Study questions on a 65-residue minibinder and a MarR family protein

The target is a MarR family protein from Alphaproteobacteria; the sequence shown may be one domain of it.

Target sequence: MSLISHWNTRMDAARAGTEFVDIRPADMRVFGNLRGRSVRLSAIHKEMSFSRQAAQQAVDRLVKHGMLEVTLDPNSKRDKLVSITEKGHRWRSIAADQIRQIETEIADVIGDDAKEELRSALTSLLQATQK

Starting binder sequence: SEELEEAKKRLEEAKEVAAALNLFAGWRMQYIGGDEEFTKKILEFAEKLLEFAEEEVEEAEEEES

Predicted complex (target, then binder):
């Protein structure tokens, strides 16, 4: 089993048997790309290269699942603010815990000192290869 | 040749590692927050790893011709 397949299975297992199991993977990617922030609906379609209709549809499905809410922008009569709900923040916490668990498993295999050395080595290597 | 086949094997390994690094960096950006410079360096390293492995295959192909 490839590393990608293994990590995706871990993330899917975090959703199984929970209130998040029926959310489409594509909609979950839109949700994740909000990075826990409130954003304007217009910014979502620009950042993700979606048509306004496609962005609206993804947000509508996430609202239906209770992950997002939409309110009027107090500074614009034509734009709407998209915010993450309490349920959405619960998923963010679950996802973050799984990601941290994967990081801990990596650290157990290669050691905490190697992880910090990797950070430093990546910086040095990128500078050496900027030609 | 064995040198070319070894280079191709290293390229396939580099592709798998780079894809995994991209997945992990993406999850960090979406859910962890902070430390964005490390996440960017992970992505840049993945790109350079592929570039080096591709160059190894090209060099091995040239040596056989």
């Amino acid at each position: 089993m490839s590393l990608i397949s293994h990590w995706n299975t871990r993330m899917d297992a975090a959703r199984a048997g929970t209130e998040f199991v029926d959310i489409r993977p594509a909609d979950m990617r839109v949700f994740g790309n909000l990075r826990g922030r409130s954003v304007r609906l217009s910014a979502i379609h620009k950042e993700m290269s979606f048509s306004r209709q496609a962005a609206q549809q993804a947000v509508d499905r996430l609202v239906k699942h209770g992950m997002l809410e939409v309110t009027l922008d107090p500074n614009s009569k034509r734009d709407k603010l998209v915010s993450i709900t309490e349920k959405g923040h619960r998923w963010r916490s679950i996802a973050a815990d799984q990601i941290r668990q994967i990081e801990t498993e990596i650290a157990d295999v290669i050691g905490d000192d190697a992880k910090e050395e990797l950070r430093s080595a990546l910086t040095s290597l990128l500078q050496a290869t900027q030609k | 040749s064995e040198e070319l086949e070894e280079a191709k094997k290293r390229l396939e390994e580099a592709k798998e590692v780079a894809a995994a690094l991209n997945l992990f960096a993406g999850w960090r950006m979406q859910y962890i927050g902070g430390d964005e410079e490390f996440t960017k360096k992970i992505l840049e390293f993945a790109e350079k790893l592929l570039e080096f492995a591709e160059e190894e295959v090209e060099e091995a192909e040239e040596e056989e011709s």

All structures and binding outcomes here are computed by a model; no assay has measured any of them.

Take a mutant of the starting binder with three mutations in helix 2: Phe38 to Ser, Lys41 to Arg and Glu44 to Gln. In the parent sequence, Phe38 packs on target Arg119, Lys41 lies against Leu122, Thr123 and Leu126 with a hydrogen bond to Thr123, and Glu44 rests on Leu126. Would the trio tighten or loosen the grip on the target?

Prediction: Neither, likely; the two rank about the same, and the parent sequence stays. The binder shifts on the target. Ser38 only grazes Glu103, and Arg41 and Gln44 hold nothing steadily. In helix 1, Ala20 now reaches target Trp7 and Phe24 reaches Ile106, which may offset the losses.

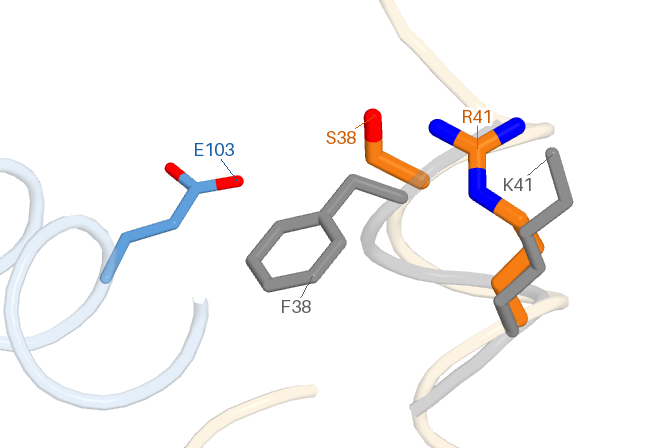
Phe38 to Ser and Lys41 to Arg, with the old side chains in gray, the new ones in orange and target Glu103 in blue. Throughout, dashed lines are the polar contacts of just the one model drawn; a bond that most other predictions lack is treated as absent in the text.

Gly33 sits in the loop between the two helices and has no steady contact with the target. Does mutating Gly33 to Pro hurt the binder's binding?

Prediction: No, it helps, and this single mutation is carried into the parent sequence. Pro33 makes only slight contact with target Arg100, so contacts explain little. Proline is stiffer than glycine, and a firmer loop may be the benefit.

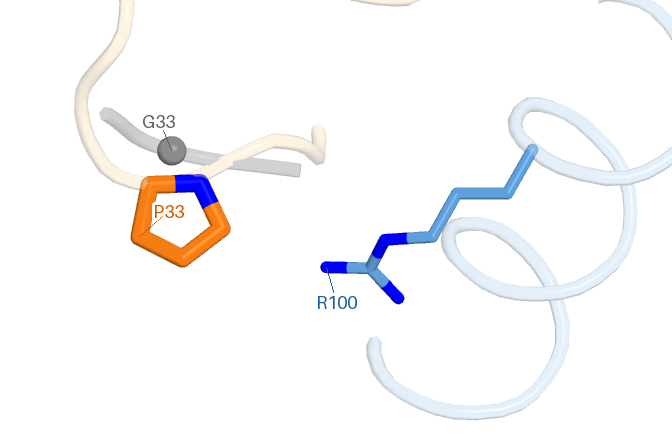
Gly33 to Pro, shown with target Arg100.

The next mutant combines Tyr31 to Phe at the end of helix 1, Ile32 to Leu in the loop and Ile42 to Val in helix 2. Tyr31 packs on target Gly32, Trp91, Arg92, Ala95 and Ile99 and hydrogen-bonds to Trp91; Ile32 covers Ala96, Ile99 and Arg100; Ile42 just brushes Leu122. I'm worried these changes might wreck binding. Should I be?

Prediction: No, they should enhance it, and all three join the parent sequence. Phe31 gives up Trp91 and its hydrogen bond but keeps the other four neighbors. Leu32 holds the same three residues as before, while Val42 makes slight contact with Ile106 and Ile110. The binder also shifts, bringing Leu21 and Phe38 onto Ile106 and Arg28 onto Ile99. The extra apolar contact probably matters, but no one mutation can claim the gain.

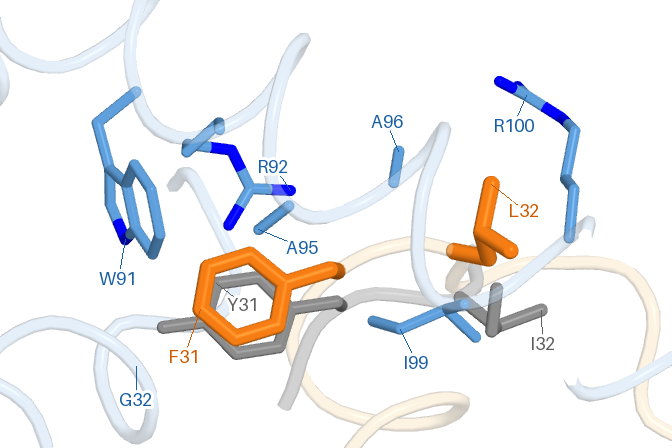
Tyr31 to Phe and Ile32 to Leu, among target residues Gly32, Trp91, Arg92, Ala95, Ala96, Ile99 and Arg100.

Now consider Lys8 to Arg and Glu13 to Gln in helix 1, together with Glu36 to Val at the start of helix 2. None of the three original residues has a steady target contact. Classify the variant as affinity-enhancing, affinity-reducing, or neutral toward the target.

Prediction: Affinity-reducing, and severely so; the parent sequence is kept. The new residues touch nothing steadily either. Arg28 loses Ile99 and Phe38 loses Ile110, while Glu16 gains Ser2. These modest changes don't account for so large a drop.

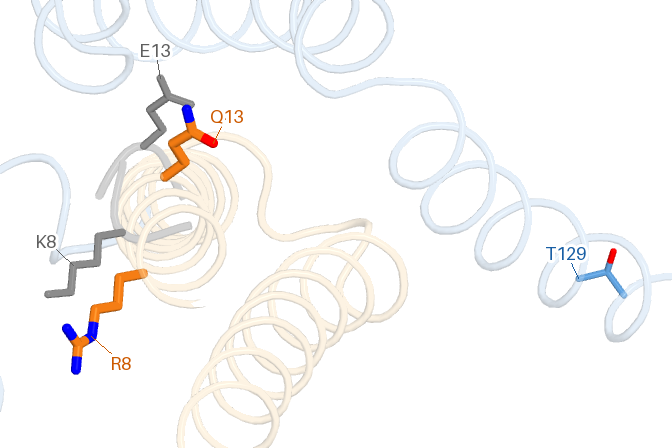
Lys8 to Arg and Glu13 to Gln, shown with target Thr129.

Ala20, in helix 1, nestles against target Leu3, Ile4 and Trp7. Rank the Ala20 to Trp mutant against the parent sequence: which binds the target more strongly?

Prediction: The parent sequence, by a wide margin. The mutant has no reliably predicted placement on the target, so no new contacts can be read. Tryptophan is far larger than alanine, and there is probably too little room for it here.

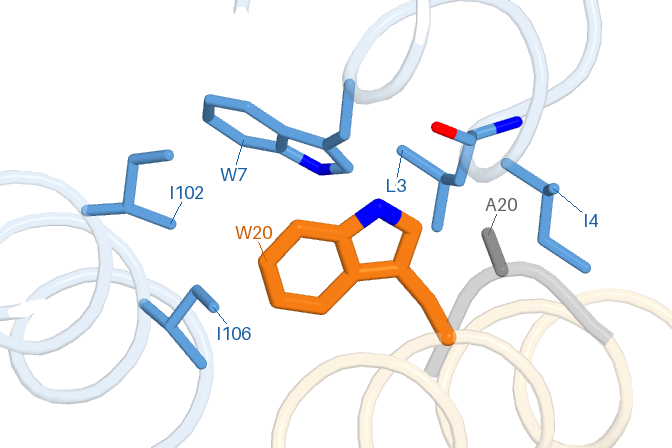
Ala20 to Trp, near target Leu3, Ile4, Trp7, Ile102 and Ile106.

Another mutant carries Leu23 to Val in helix 1, Leu32 to Asp in the loop and Phe52 to Leu in helix 2. Leu23 packs on target Ile4, Leu32 on Ala96, Ile99 and Arg100, and Phe52 on nothing steadily. Would this set tighten or loosen the grip on the target?

Prediction: Loosen it, drastically, so the parent sequence stands. The model finds no dependable placement for the mutant. Asp32 would set a charge against apolar Ala96 and Ile99, a likely contributor, though the three mutations aren't separated.

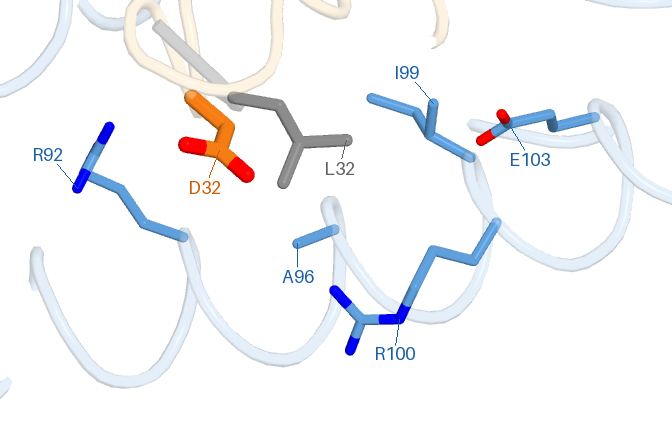
Leu32 to Asp, with target Arg92, Ala96, Ile99, Arg100 and Glu103.

Glu13 to Gln returns, this time with Met29 to Lys, also in helix 1, and Glu63 to Ala near the end of helix 2. Met29 merely skims target Arg35; Glu13 and Glu63 have no steady contact. Does this combination hurt the binder's binding?

Prediction: No, binding is essentially unchanged, and the parent sequence remains. Gln13 now packs on Leu122 and Leu126, and Leu49 gains Leu122. Lys29 still only skims Arg35, and Ala63 touches nothing. Losing a charge may let residue 13 sit closer to the leucines, yet the ranking doesn't move.

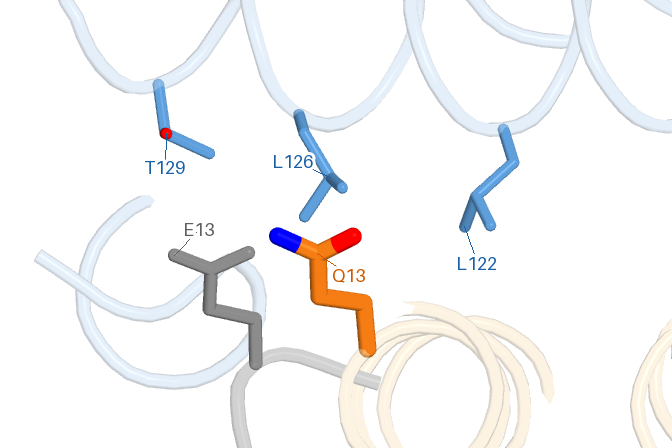
Glu13 to Gln, beside target Leu122, Leu126 and Thr129.

This mutant has Glu13 to Lys and Phe24 to Tyr in helix 1, plus Leu32 to Thr in the loop. Phe24 is buried among target Trp7, Ile99, Ile102, Glu103 and Ile106; Leu32 covers Ala96, Ile99 and Arg100; Glu13 has no steady contact. I'm worried the set might wreck binding. Should I be?

Prediction: Yes, binding is predicted to worsen greatly, and nothing is carried forward. No trustworthy placement emerges. Tyr24 and Thr32 each bring a polar hydroxyl to a mostly apolar patch, which may be costly, but the blame can't be divided.

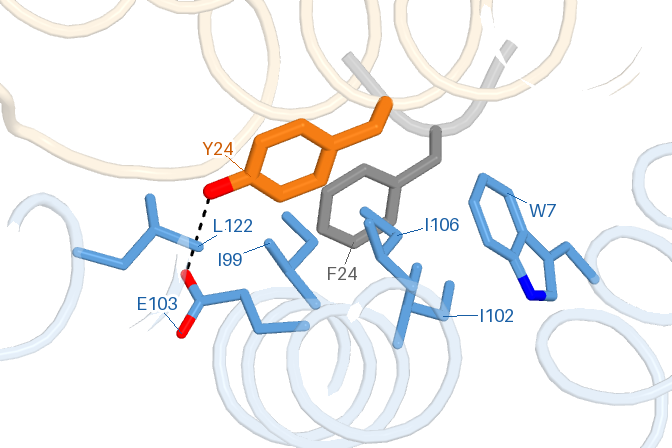
Phe24 to Tyr, among target Trp7, Ile99, Ile102, Glu103, Ile106 and Leu122.

Lys8 to Arg in helix 1 is now paired with Glu63 to Ala in helix 2. Neither original residue has a steady target contact. Classify the variant as affinity-enhancing, affinity-reducing, or neutral toward the target.

Prediction: Neutral; the parent sequence stays. Arg8 and Ala63 make no steady contact either, and Arg8 keeps the positive charge of Lys8. Both positions probably lie outside the part that matters.

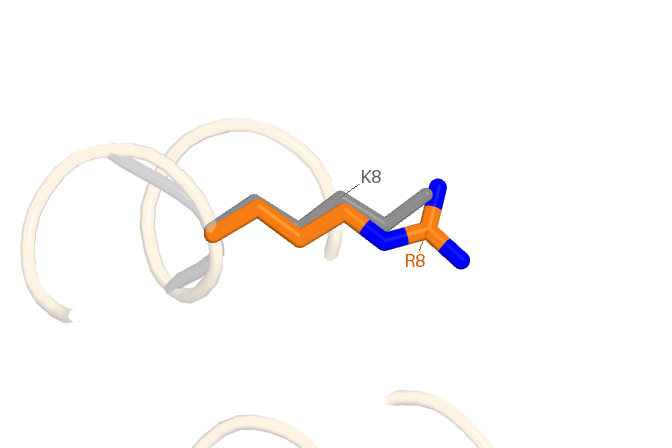
Lys8 to Arg, with no target residue close enough to be drawn.

Next come Arg10 to Met in helix 1 and Phe38 to Leu in helix 2. Arg10 has no steady contact, while Phe38, since the earlier shift, packs on target Glu103, Ile106, Ala107 and Ile110. Rank the mutant against the parent sequence: which binds the target more strongly?

Prediction: The parent sequence, by far. Leu38 merely grazes Glu103, and Met10 touches nothing steadily. Leu21 also loses Ile106, and Arg28 loses Ile99. Leucine is smaller than phenylalanine and has no ring, so it may fill this site poorly, though Met10 could share the blame.

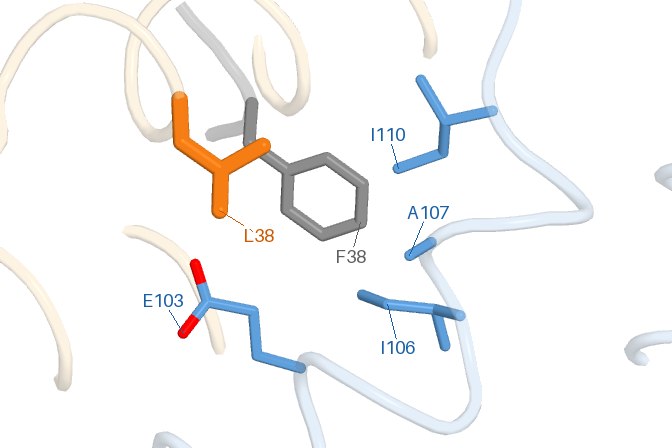
Phe38 to Leu, with target Glu103, Ile106, Ala107 and Ile110.

A further mutant swaps Trp27 to Phe in helix 1 and Phe38 to Tyr and Lys48 to Arg in helix 2. Trp27 packs on target Trp7, Asn8, Met11 and Ile99; Phe38 has the four neighbors just listed; Lys48 grazes Leu118. Would these mutations tighten or loosen the grip on the target?

Prediction: Loosen it, heavily, and the parent sequence is unchanged. The mutant's placement can't be trusted. Phenylalanine is smaller than tryptophan and may leave part of the Trp27 site empty, but the three effects remain tangled.

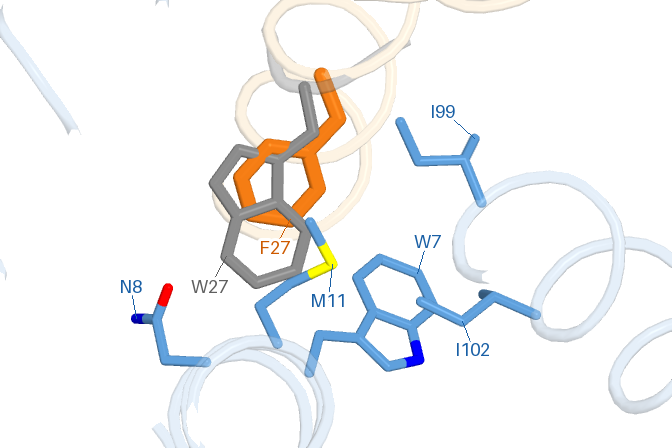
Trp27 to Phe, near target Trp7, Asn8, Met11, Ile99 and Ile102.

Here Glu13 to Leu, in helix 1, is tried alone. Glu13 has no steady target contact. Does it hurt the binder's binding?

Prediction: Yes, it hurts binding badly, and the mutation is dropped. Leu13 gains no steady contact of its own, while Leu21 and Phe38 lose Ile106 and Arg28 loses Ile99. Why one change at this position disturbs those residues isn't clear from the contacts.

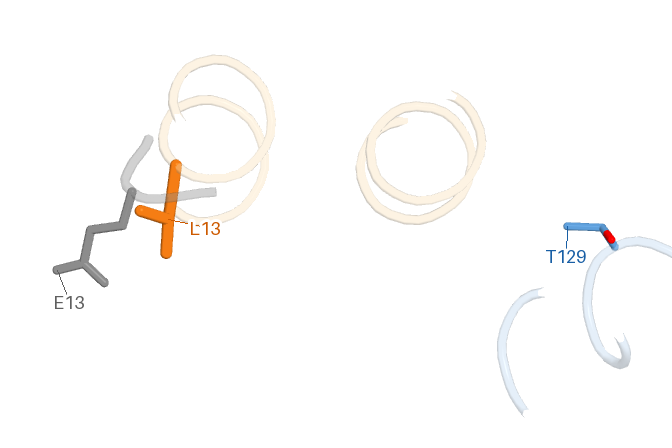
Glu13 to Leu, shown with target Thr129.

Glu13 to Gln appears again, now with Arg28 to Leu, both in helix 1. Glu13 has no steady contact; Arg28 packs on target Ile99 and forms a salt bridge with Glu103. I'm worried the pair might wreck binding. Should I be?

Prediction: No, it should enhance it, and both mutations enter the parent sequence. Gln13 packs on Leu122 and Leu126. Leu28 keeps Ile99 but gives up the salt bridge. Elsewhere, Val17 gains Leu125, Lys48 forms a salt bridge with Asp113, and Leu21 loses Ile106. Apolar leucine suits Ile99, which may outweigh the lost charge pair. One blemish is that binder Asp35 now lies near Glu103, and both are negative.

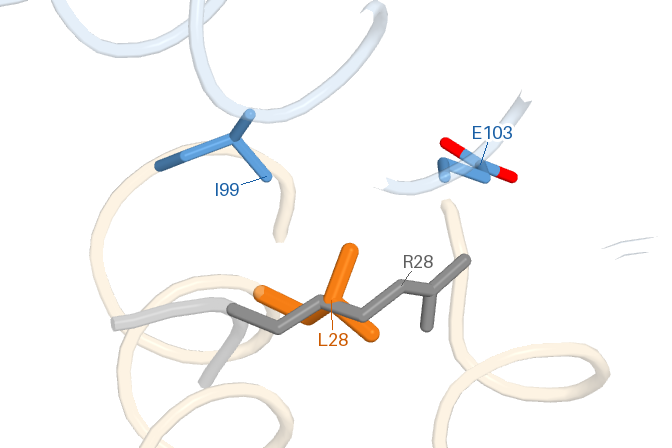
Arg28 to Leu, with target Ile99 and Glu103.

Three helix 1 mutations come together: Ala14 to Met, Gln30 to Ile and Phe31 to Pro. Ala14 just touches target Leu122. Gln30 packs on Gly32, hydrogen-bonds to Asn33, and makes a hydrogen bond to Arg92 through its own backbone. Phe31 packs on Arg92, Ala95 and Ile99. Classify the variant as affinity-enhancing, affinity-reducing, or neutral toward the target.

Prediction: Affinity-reducing, by a large margin; the parent sequence holds. No believable placement is found. Ile30 has no polar side-chain group to replace glutamine's bond to Asn33, a probable part of the loss, but the other two changes may matter as much.

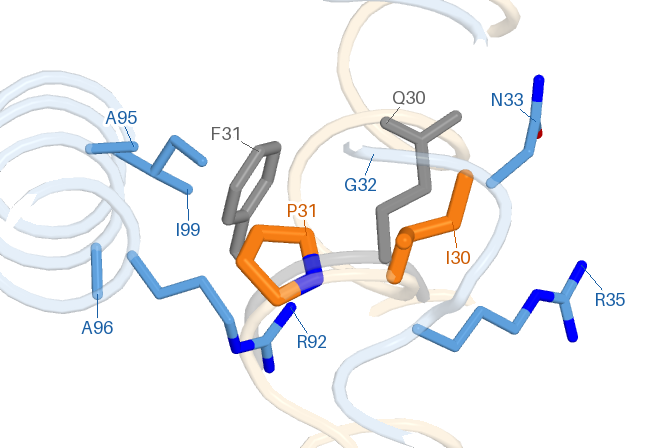
Gln30 to Ile and Phe31 to Pro, with target Gly32, Asn33, Arg35, Arg92, Ala95, Ala96 and Ile99.

This mutant has Gly34 to Asp and Asp35 to Asn in the loop, and Glu47 to Pro in helix 2. Asp35 sits near target Glu103, like charge facing like; Gly34 and Glu47 have no steady contact. Rank it against the parent sequence: which binds the target more strongly?

Prediction: The mutant appears stronger, and its three mutations are kept. Asn35 hydrogen-bonds to Glu103, while Asp34 and Pro47 touch nothing steadily. Ala14 gains Leu122 and Lys41 gains Ile110. Replacing a repelling charge with a neutral polar group probably helps, though the contributions aren't isolated.

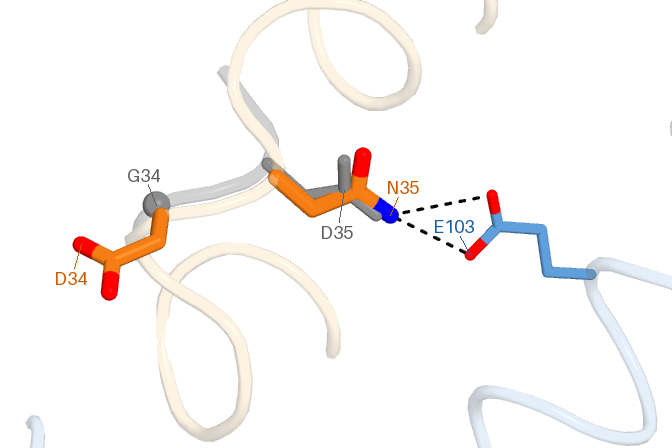
Gly34 to Asp and Asp35 to Asn, shown with target Glu103.

Finally, Phe24 to Leu, in helix 1, is tested by itself. Phe24 packs on target Trp7, Ile99, Ile102, Glu103 and Ile106. Would it tighten or loosen the grip on the target?

Prediction: Neither, likely; the two rank about the same, so Phe24 stays. Leu24 holds only Trp7 and Ile102, and Lys41 loses Ile110. Leucine is still apolar, which may be enough here despite the thinner contact.

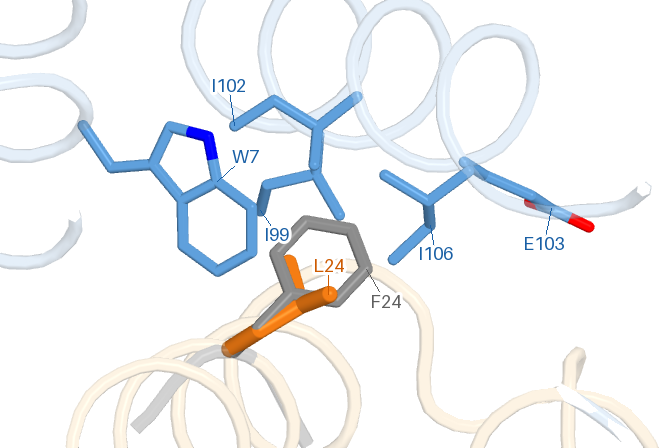
Phe24 to Leu, among target Trp7, Ile99, Ile102, Glu103 and Ile106.

The overall best is therefore the parent sequence that this last mutant was compared with. It is predicted to be far better than the starting binder, with a confidently modelled interface.

Final binder sequence: SEELEEAKKRLEQAKEVAAALNLFAGWLMQFLPDNEEFTKKVLEFAPKLLEFAEEEVEEAEEEES

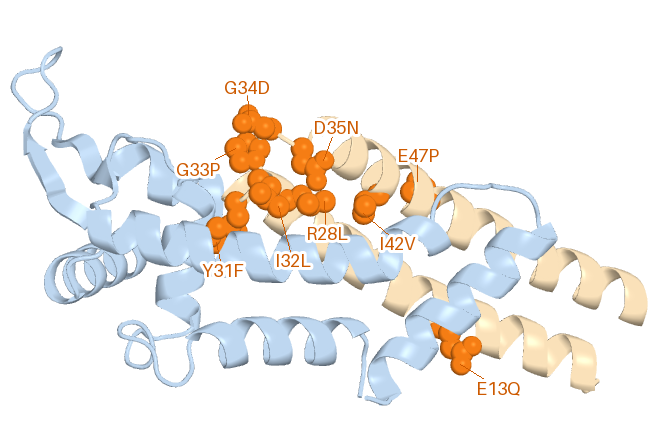
The whole final complex, with the target in pale blue, the binder in pale orange and the side chains that differ from the start as orange spheres.

What does this target want from a binder? The predictions favor an apolar face on helix 1. Ala20 should stay small beside Leu3, Ile4 and Trp7, since Trp alone is very costly there. Trp27 and Phe31 fill aromatic sites, and their replacements appear only in poorly ranked combinations. Position 24 accepts Phe or Leu; Tyr appears only in a failed combination. Leu28 looks favorable against Ile99, although it arrived with Gln13.

At the turn, Pro33 is the one gain traced to a single mutation. Leu32 should remain apolar, as Asp and Thr both occur in mutants that fall far behind. Asn35 suits Glu103 better than a negative charge seems to, with the caveat that it came with two other changes.

On helix 2, Phe38 matters once it packs around Ile106 and Ile110: Leu and Tyr there accompany large losses, whereas Ser was tolerated in the starting pose. Polar and charged partners belong at the edges: Gln30 with Asn33, Lys48 with Asp113, Glu56 with Arg119, and Glu59 with Lys115.

Avoid bulk at position 20, polar or charged groups at position 32, negative charge facing Glu103, and Leu at position 13. Gln13 is present in better, equal and far worse mutants, so its own effect remains open.